Side-chain swaps in a nanobody against a phosphopantetheine-binding protein

The target was a phosphopantetheine-binding protein from Actinomycetes.

Target sequence: MALEQDDQLRALWREVLGPDADPAAGFINSGGDSFKAVLLATRVFETTGRDLDYLDVLEADGLDALRALVARTAPRG

Starting nanobody, numbered sequentially rather than by an antibody scheme: DVQLQASGGGSVQAGGSLRLSCVASQNIFRNAVMGWYRQVPGSQRERVALIDDRRTDYAGSVEGRFTISRDNAKNSIYLQMNNLKPEDSAVYYCRAVLDGSYWGQGTQVTVSS

Computed backbone of the complex, before any changes:
């Protein structure tokens, strides 16, 4: 369950930011912007039920930060 | 007036077309990421398409059939829906994301086989 979700989040990170996105680099440093943050938050909601604030996604300092954000967000928000 | 007003829903046979419209207030429209979402009863809303001033994105289930567009002079986005299928039947909502999330009233799309 947790490992499967971690794999999903990695895939979504690459889907939104590109296959070359470094998971250790921050969202903005990977070419993220408001559009991509809204998209990633929406995709995370569709796959996990976790309703992330797009501003928190925008400020994420890497994939591990995204994982932490998902882990602390209740499925309905 | 911080309202999103969606219109253009209706009933159509499979294979048909519909065009949805959503007008937003100027202060919302200019700075927001906008989009269309849909919902069938008992399910969560799902993304259909997103748009900003330069880019679009589509859910895989509608890519190639639906087109999102914007008209800045009318503060509006549109969803052209071609080759409609019964599984496209839903209430469609427009959304604007700026400092928060704003949702329009839904418009029903019904596609009969």
């Amino acid at each position: 369950m947790a490992l499967e979700q971690d794999d999903q989040l990695r895939a979504l990170w690459r889907e939104v930011l590109g296959p070359d996105a470094d998971p250790a680099a921050g969202f903005i440093n990977s070419g993220g912007d408001s559009f991509k943050a809204v998209l990633l938050a929406t995709r995370v909601f569709e796959t996990t039920g976790r309703d992330l604030d797009y501003l928190d996604v925008l400020e994420a300092d890497g994939l591990d930060a995204l994982r932490a954000l998902v882990a602390r967000t209740a499925p309905r928000g | 007036d911080v309202q999103l007003q969606a219109s253009g829903g209706g009933s159509v046979q499979a294979g048909g077309s519909l065009r949805l419209s959503c007008v937003a207030s100027q202060n919302i429209f200019r700075n927001a990421v906008m989009g269309w979402y849909r919902q069938v009863p008992g399910s969560q809303r799902e993304r259909v398409a997103l748009i900003d001033d330069r880019r679009t994105d589509y859910a895989g289930s509608v890519e190639g059939r639906f087109t999102i567009s914007r008209d800045n002079a009318k503060n509006s986005i549109y969803l052209q829906m071609n080759n409609l299928k019964p599984e496209d039947s839903a209430v469609y909502y427009c959304r604007a994301v700026l400092d928060g999330s704003y949702w329009g009233q839904g418009t029903q799309v019904t596609v009969s086989s």

All structures here were computed, and every binding outcome is a prediction drawn from them, not a measurement.

The first variant, D52Y in the binder's CDR2, scored far below the starting design, which remained the incumbent. D52 had rested against target F35, and with tyrosine there the complex could not be modeled with confidence. Pairing two aromatic rings can be favorable, but the larger side chain may not have suited the space beside F35.

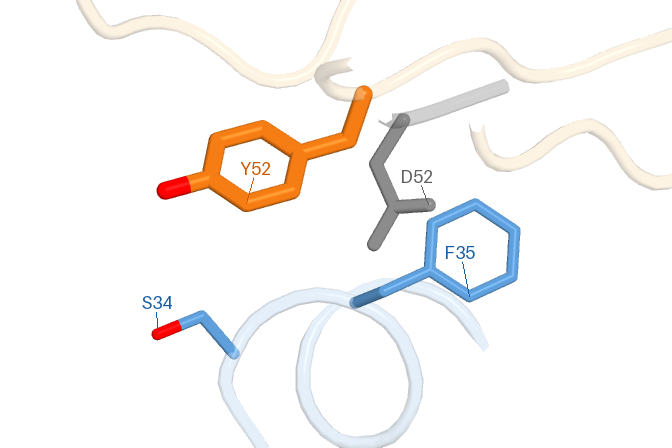
Binder swap D52Y, with the old side chain in gray, the new one in orange, and target S34 and F35 in blue. In every panel, a dashed line is a polar contact in that particular model; some don't hold up in repeat predictions, and the text doesn't count them.

D57I, also in CDR2, scored far below the incumbent. The aspartate had lain against target F35 and L39, while the isoleucine variant had no reliable placement on the target. Hydrophobic neighbors did not guarantee a gain from a hydrophobic swap, perhaps because isoleucine's branched shape fitted poorly or the loop needed a polar group.

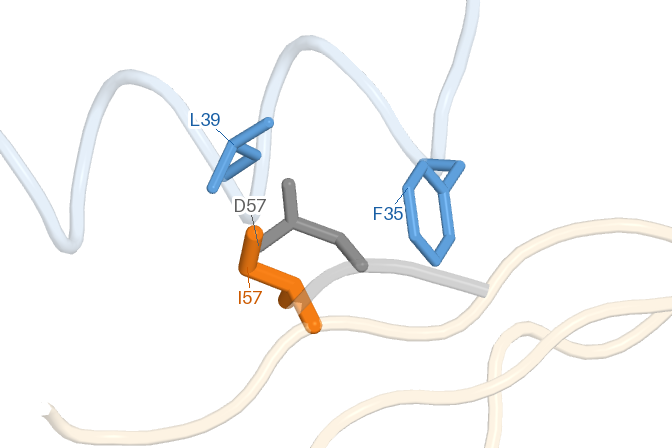
Binder swap D57I beside target F35 and L39.

The CDR1 swap V33T gave a variant that scored below the incumbent. Valine had nestled against target S34, F35 and V38, and the threonine variant's pose was uncertain. Threonine has nearly the same shape but trades a methyl for a hydroxyl, which suggests that polarity was unwelcome at this largely nonpolar spot.

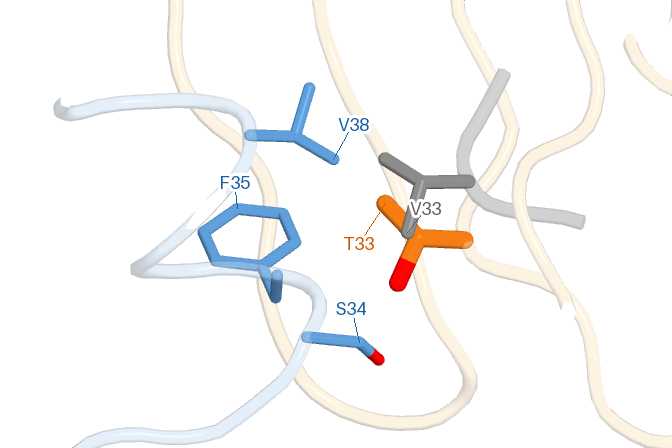
Binder swap V33T with target S34, F35 and V38.

With V97L in CDR3, the design scored below the incumbent. V97 had contacted target V38 and Y54, but no dependable pose showed what leucine did in its place. Both side chains are hydrophobic, so the added length or different branching was a plausible cause.

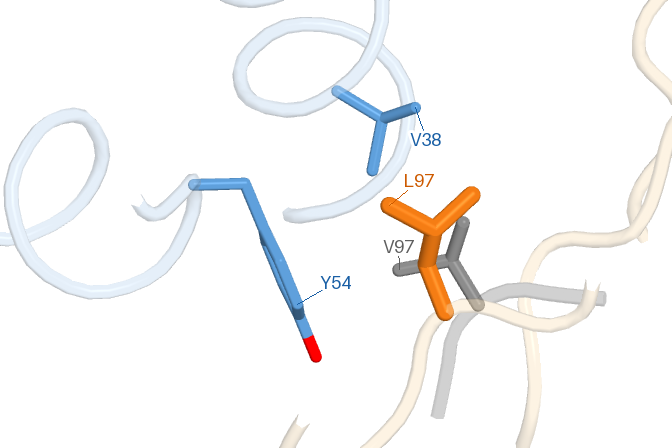
Binder swap V97L near target V38 and Y54.

V97D, at the same position, scored above the starting design and became the incumbent. Aspartate kept valine's contacts with target V38 and Y54, while elsewhere binder R47 lost its salt bridge to target E46. These contacts did not explain the gain, although a short, polar side chain may have suited the surroundings of the tyrosine.

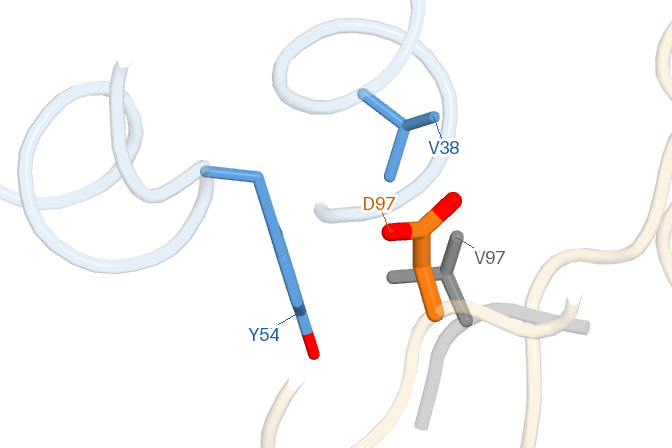
Binder swap V97D near target V38 and Y54.

Next door, L98R scored above the incumbent and was carried forward with D97. L98 had made a backbone hydrogen bond to target Y54. Arginine only grazed that residue, and binder D99 now made a backbone hydrogen bond to it instead. The benefit may therefore have come from a shift in how CDR3 met the target, since arginine itself gained no salt bridge.

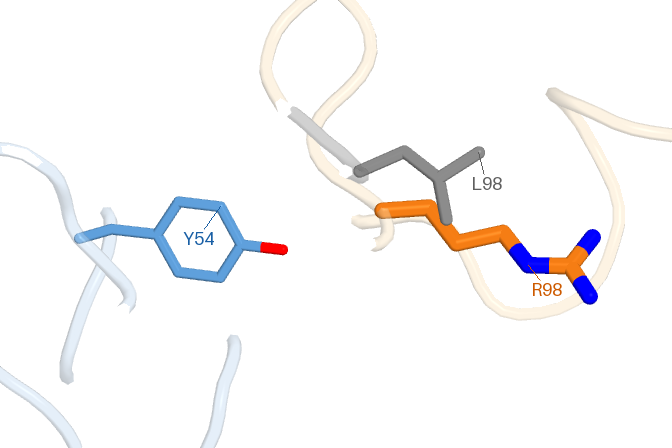
Binder swap L98R with target Y54.

Adding D99G produced a variant that scored above the incumbent and replaced it, carrying D97, R98 and G99. The hydrogen bond to target Y54 survived, as a bond made through the backbone can when the side chain is removed. Glycine may have let the loop hold that geometry with less strain, or it may have helped to remove a negative charge close to binder D97.

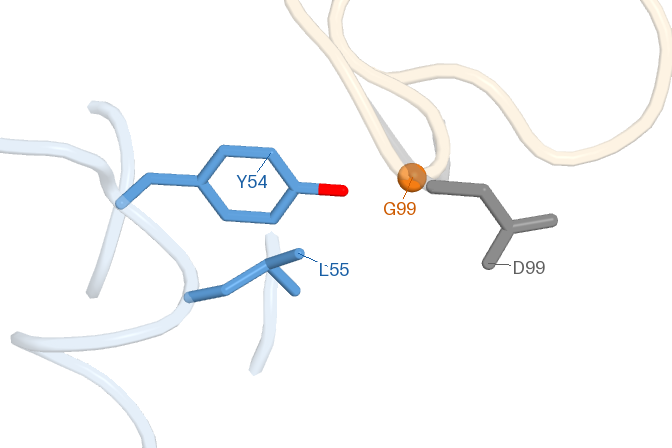
Binder swap D99G with target Y54.

M34L in CDR1 scored about level with the incumbent and was not kept. Neither methionine nor leucine made lasting contact with the target, consistent with a position that usually points into the nanobody's core. Elsewhere, binder R45 gained a contact with target F45 and a salt bridge to target D51, without a clear benefit to predicted binding.

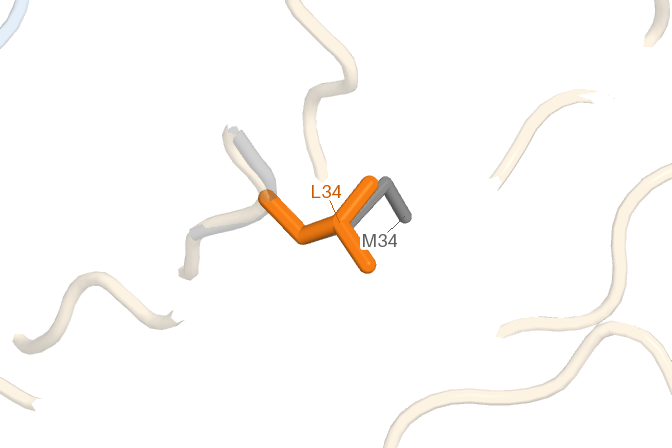
Binder swap M34L, with no target residue near enough to be drawn.

The variant carrying R55K in CDR2 scored on a par with the incumbent, so arginine stayed. Lysine reproduced both the salt bridge to target D33 and the contact with target F35. Each residue offers a positive charge at the end of a long, partly nonpolar side chain, which probably made them interchangeable here.

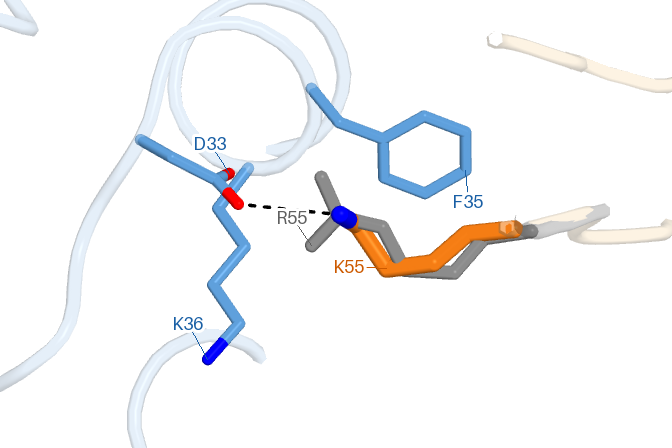
Binder swap R55K among target D33, F35 and K36.

Back in CDR3, D97L scored far below the incumbent. Leucine touched target V38 and Y54, as aspartate had, and binder Q44 even gained a hydrogen bond to the backbone of target R76, so the contacts alone did not account for the drop. Leucine had now lost to both valine and aspartate, suggesting that position 97 favored a compact side chain, preferably a polar or charged one.

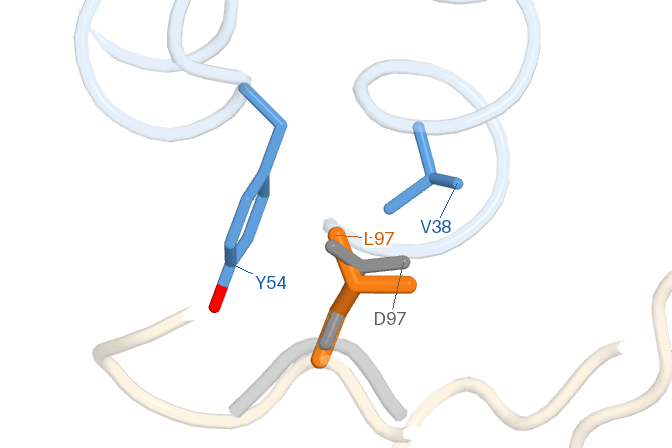
Binder swap D97L near target V38 and Y54.

D52Y was tried again, now alongside the three CDR3 swaps, and scored far below the incumbent. This time the model placed tyrosine against target F35, the same partner that aspartate had. Reaching that ring was evidently not enough. A large loss in two backgrounds pointed to a local cause, either tyrosine's bulk or the missing carboxylate.

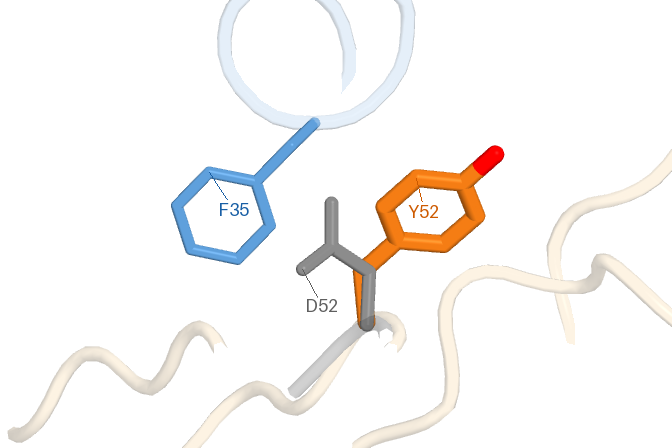
Binder swap D52Y beside target F35.

The neighboring swap I51Y scored below the incumbent. Old and new side chains alike only brushed target F35, and a new contact between binder R45 and target F45 did not rescue the variant. The interface offered no clear explanation, though a bulky ring may have disturbed the packing that supports CDR2.

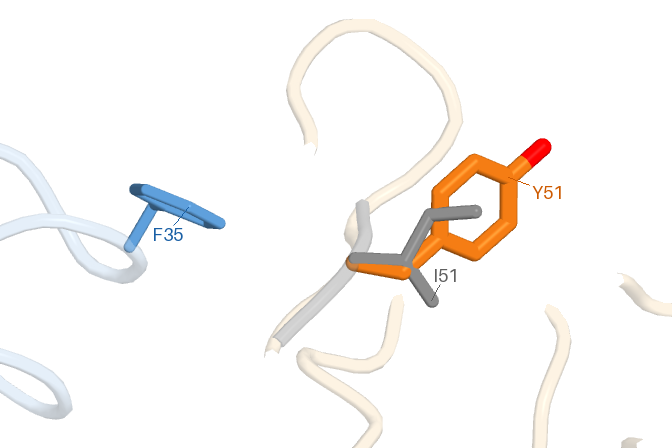
Binder swap I51Y with target F35.

With S101N in CDR3, the variant scored far below the incumbent. Serine had made marginal contact with target Y54, and asparagine made no consistent contact at all. So small a change hardly explained so large a loss, and an effect on the loop's shape was one possibility.

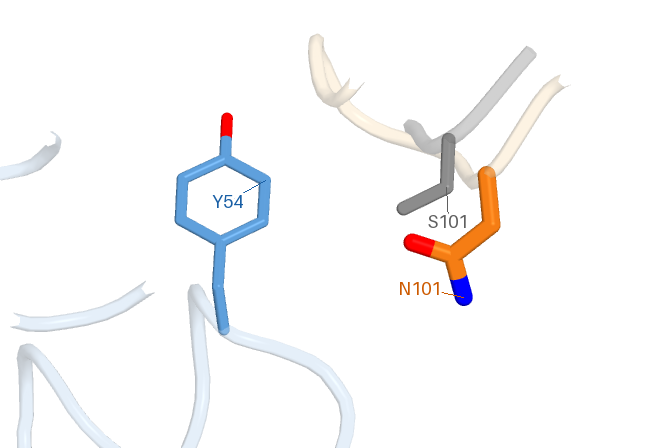
Binder swap S101N with target Y54.

G100V scored roughly even with the incumbent and was left behind. Glycine's faint contact with target Y54 disappeared, while binder R45 picked up target F45 and a salt bridge to target D51. As with M34L, those additions brought no clear predicted gain. The loop appeared to tolerate a side chain at position 100.

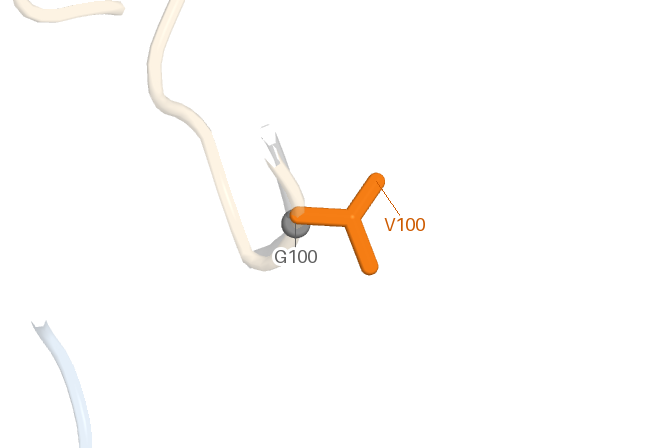
Binder swap G100V, with no target residue close enough to be shown.

Removing a CDR2 side chain with D52G left the design scoring far below the incumbent. The contact with target F35 dwindled to a light touch, and a new hydrogen bond from binder Y37 to target T42 did not compensate. Since both a larger and a smaller residue had fared badly, aspartate probably supplied a particular fit or helped organize the loop.

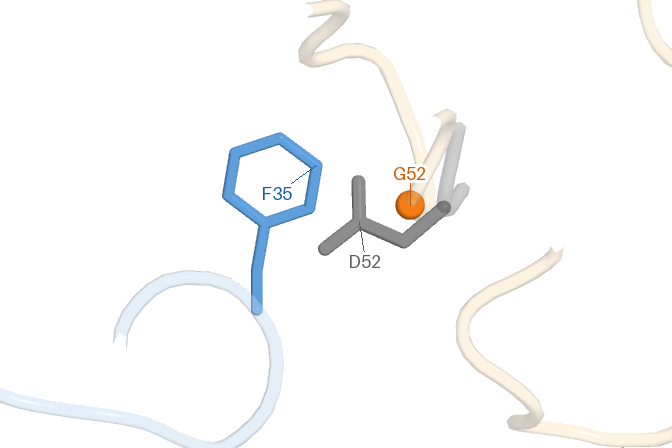
Binder swap D52G beside target F35.

V33S in CDR1 scored far below the incumbent. Where valine had fitted against target S34, F35 and V38, the serine variant yielded no trustworthy pose. Serine is smaller and more polar, and together with V33T this suggested that the site needed valine's nonpolar surface.

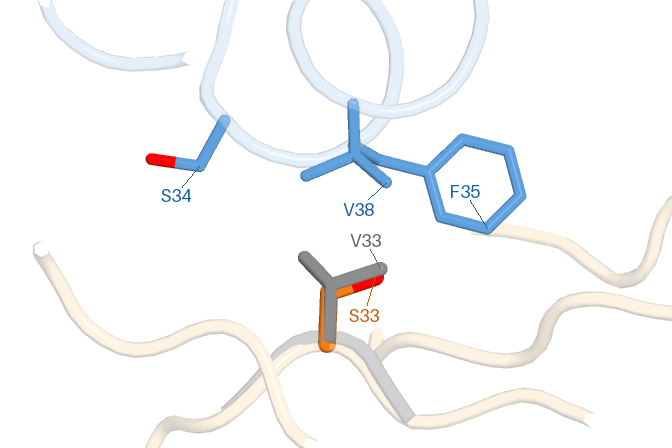
Binder swap V33S, laid onto the earlier design's pose, with target S34, F35 and V38.

The best design overall carried V97D, L98R and D99G. It scored far above the starting design, and its interface was modeled with confidence.

Final sequence: DVQLQASGGGSVQAGGSLRLSCVASQNIFRNAVMGWYRQVPGSQRERVALIDDRRTDYAGSVEGRFTISRDNAKNSIYLQMNNLKPEDSAVYYCRADRGGSYWGQGTQVTVSS

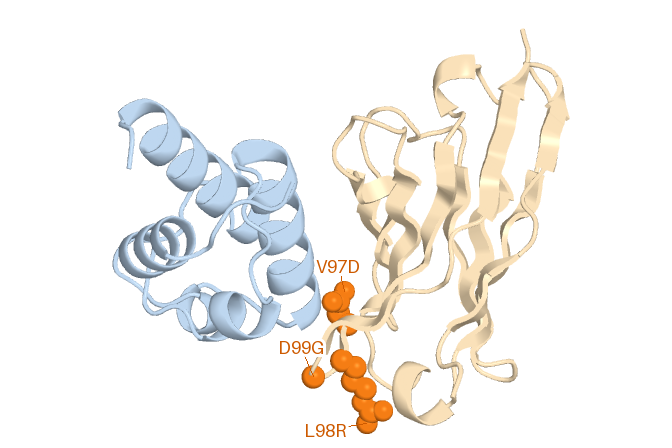
The whole final complex, with the target in pale blue, the binder in pale orange, and the side chains that differ from the start as orange spheres.

Taken together, the predictions favored a binder that covered the target's helical patch of F35, V38 and L39 with nonpolar V33 and L50, along with aspartates at 52 and 57. A long, positive side chain at binder position 55, either arginine or lysine, paired with target D33. Framework residues extended the final interface, with binder Y37 on target T42, binder Q44 on target F45, and binder R47 on target L39 and E46, though near the like charge of target R43. Those three positions and L50 were never swapped, so their preferences remained untested.

The predicted gains all arose in CDR3, facing target Y54, where the models favored aspartate at 97, arginine at 98, and a glycine at 99 that hydrogen-bonded through its backbone. On the binder, they argued against hydroxyl side chains at 33, tyrosine at 51, tyrosine or glycine at 52, isoleucine at 57, leucine at 97 and asparagine at 101. Although this face of the target was largely hydrophobic, none of the swaps that added hydrophobic bulk improved predicted binding.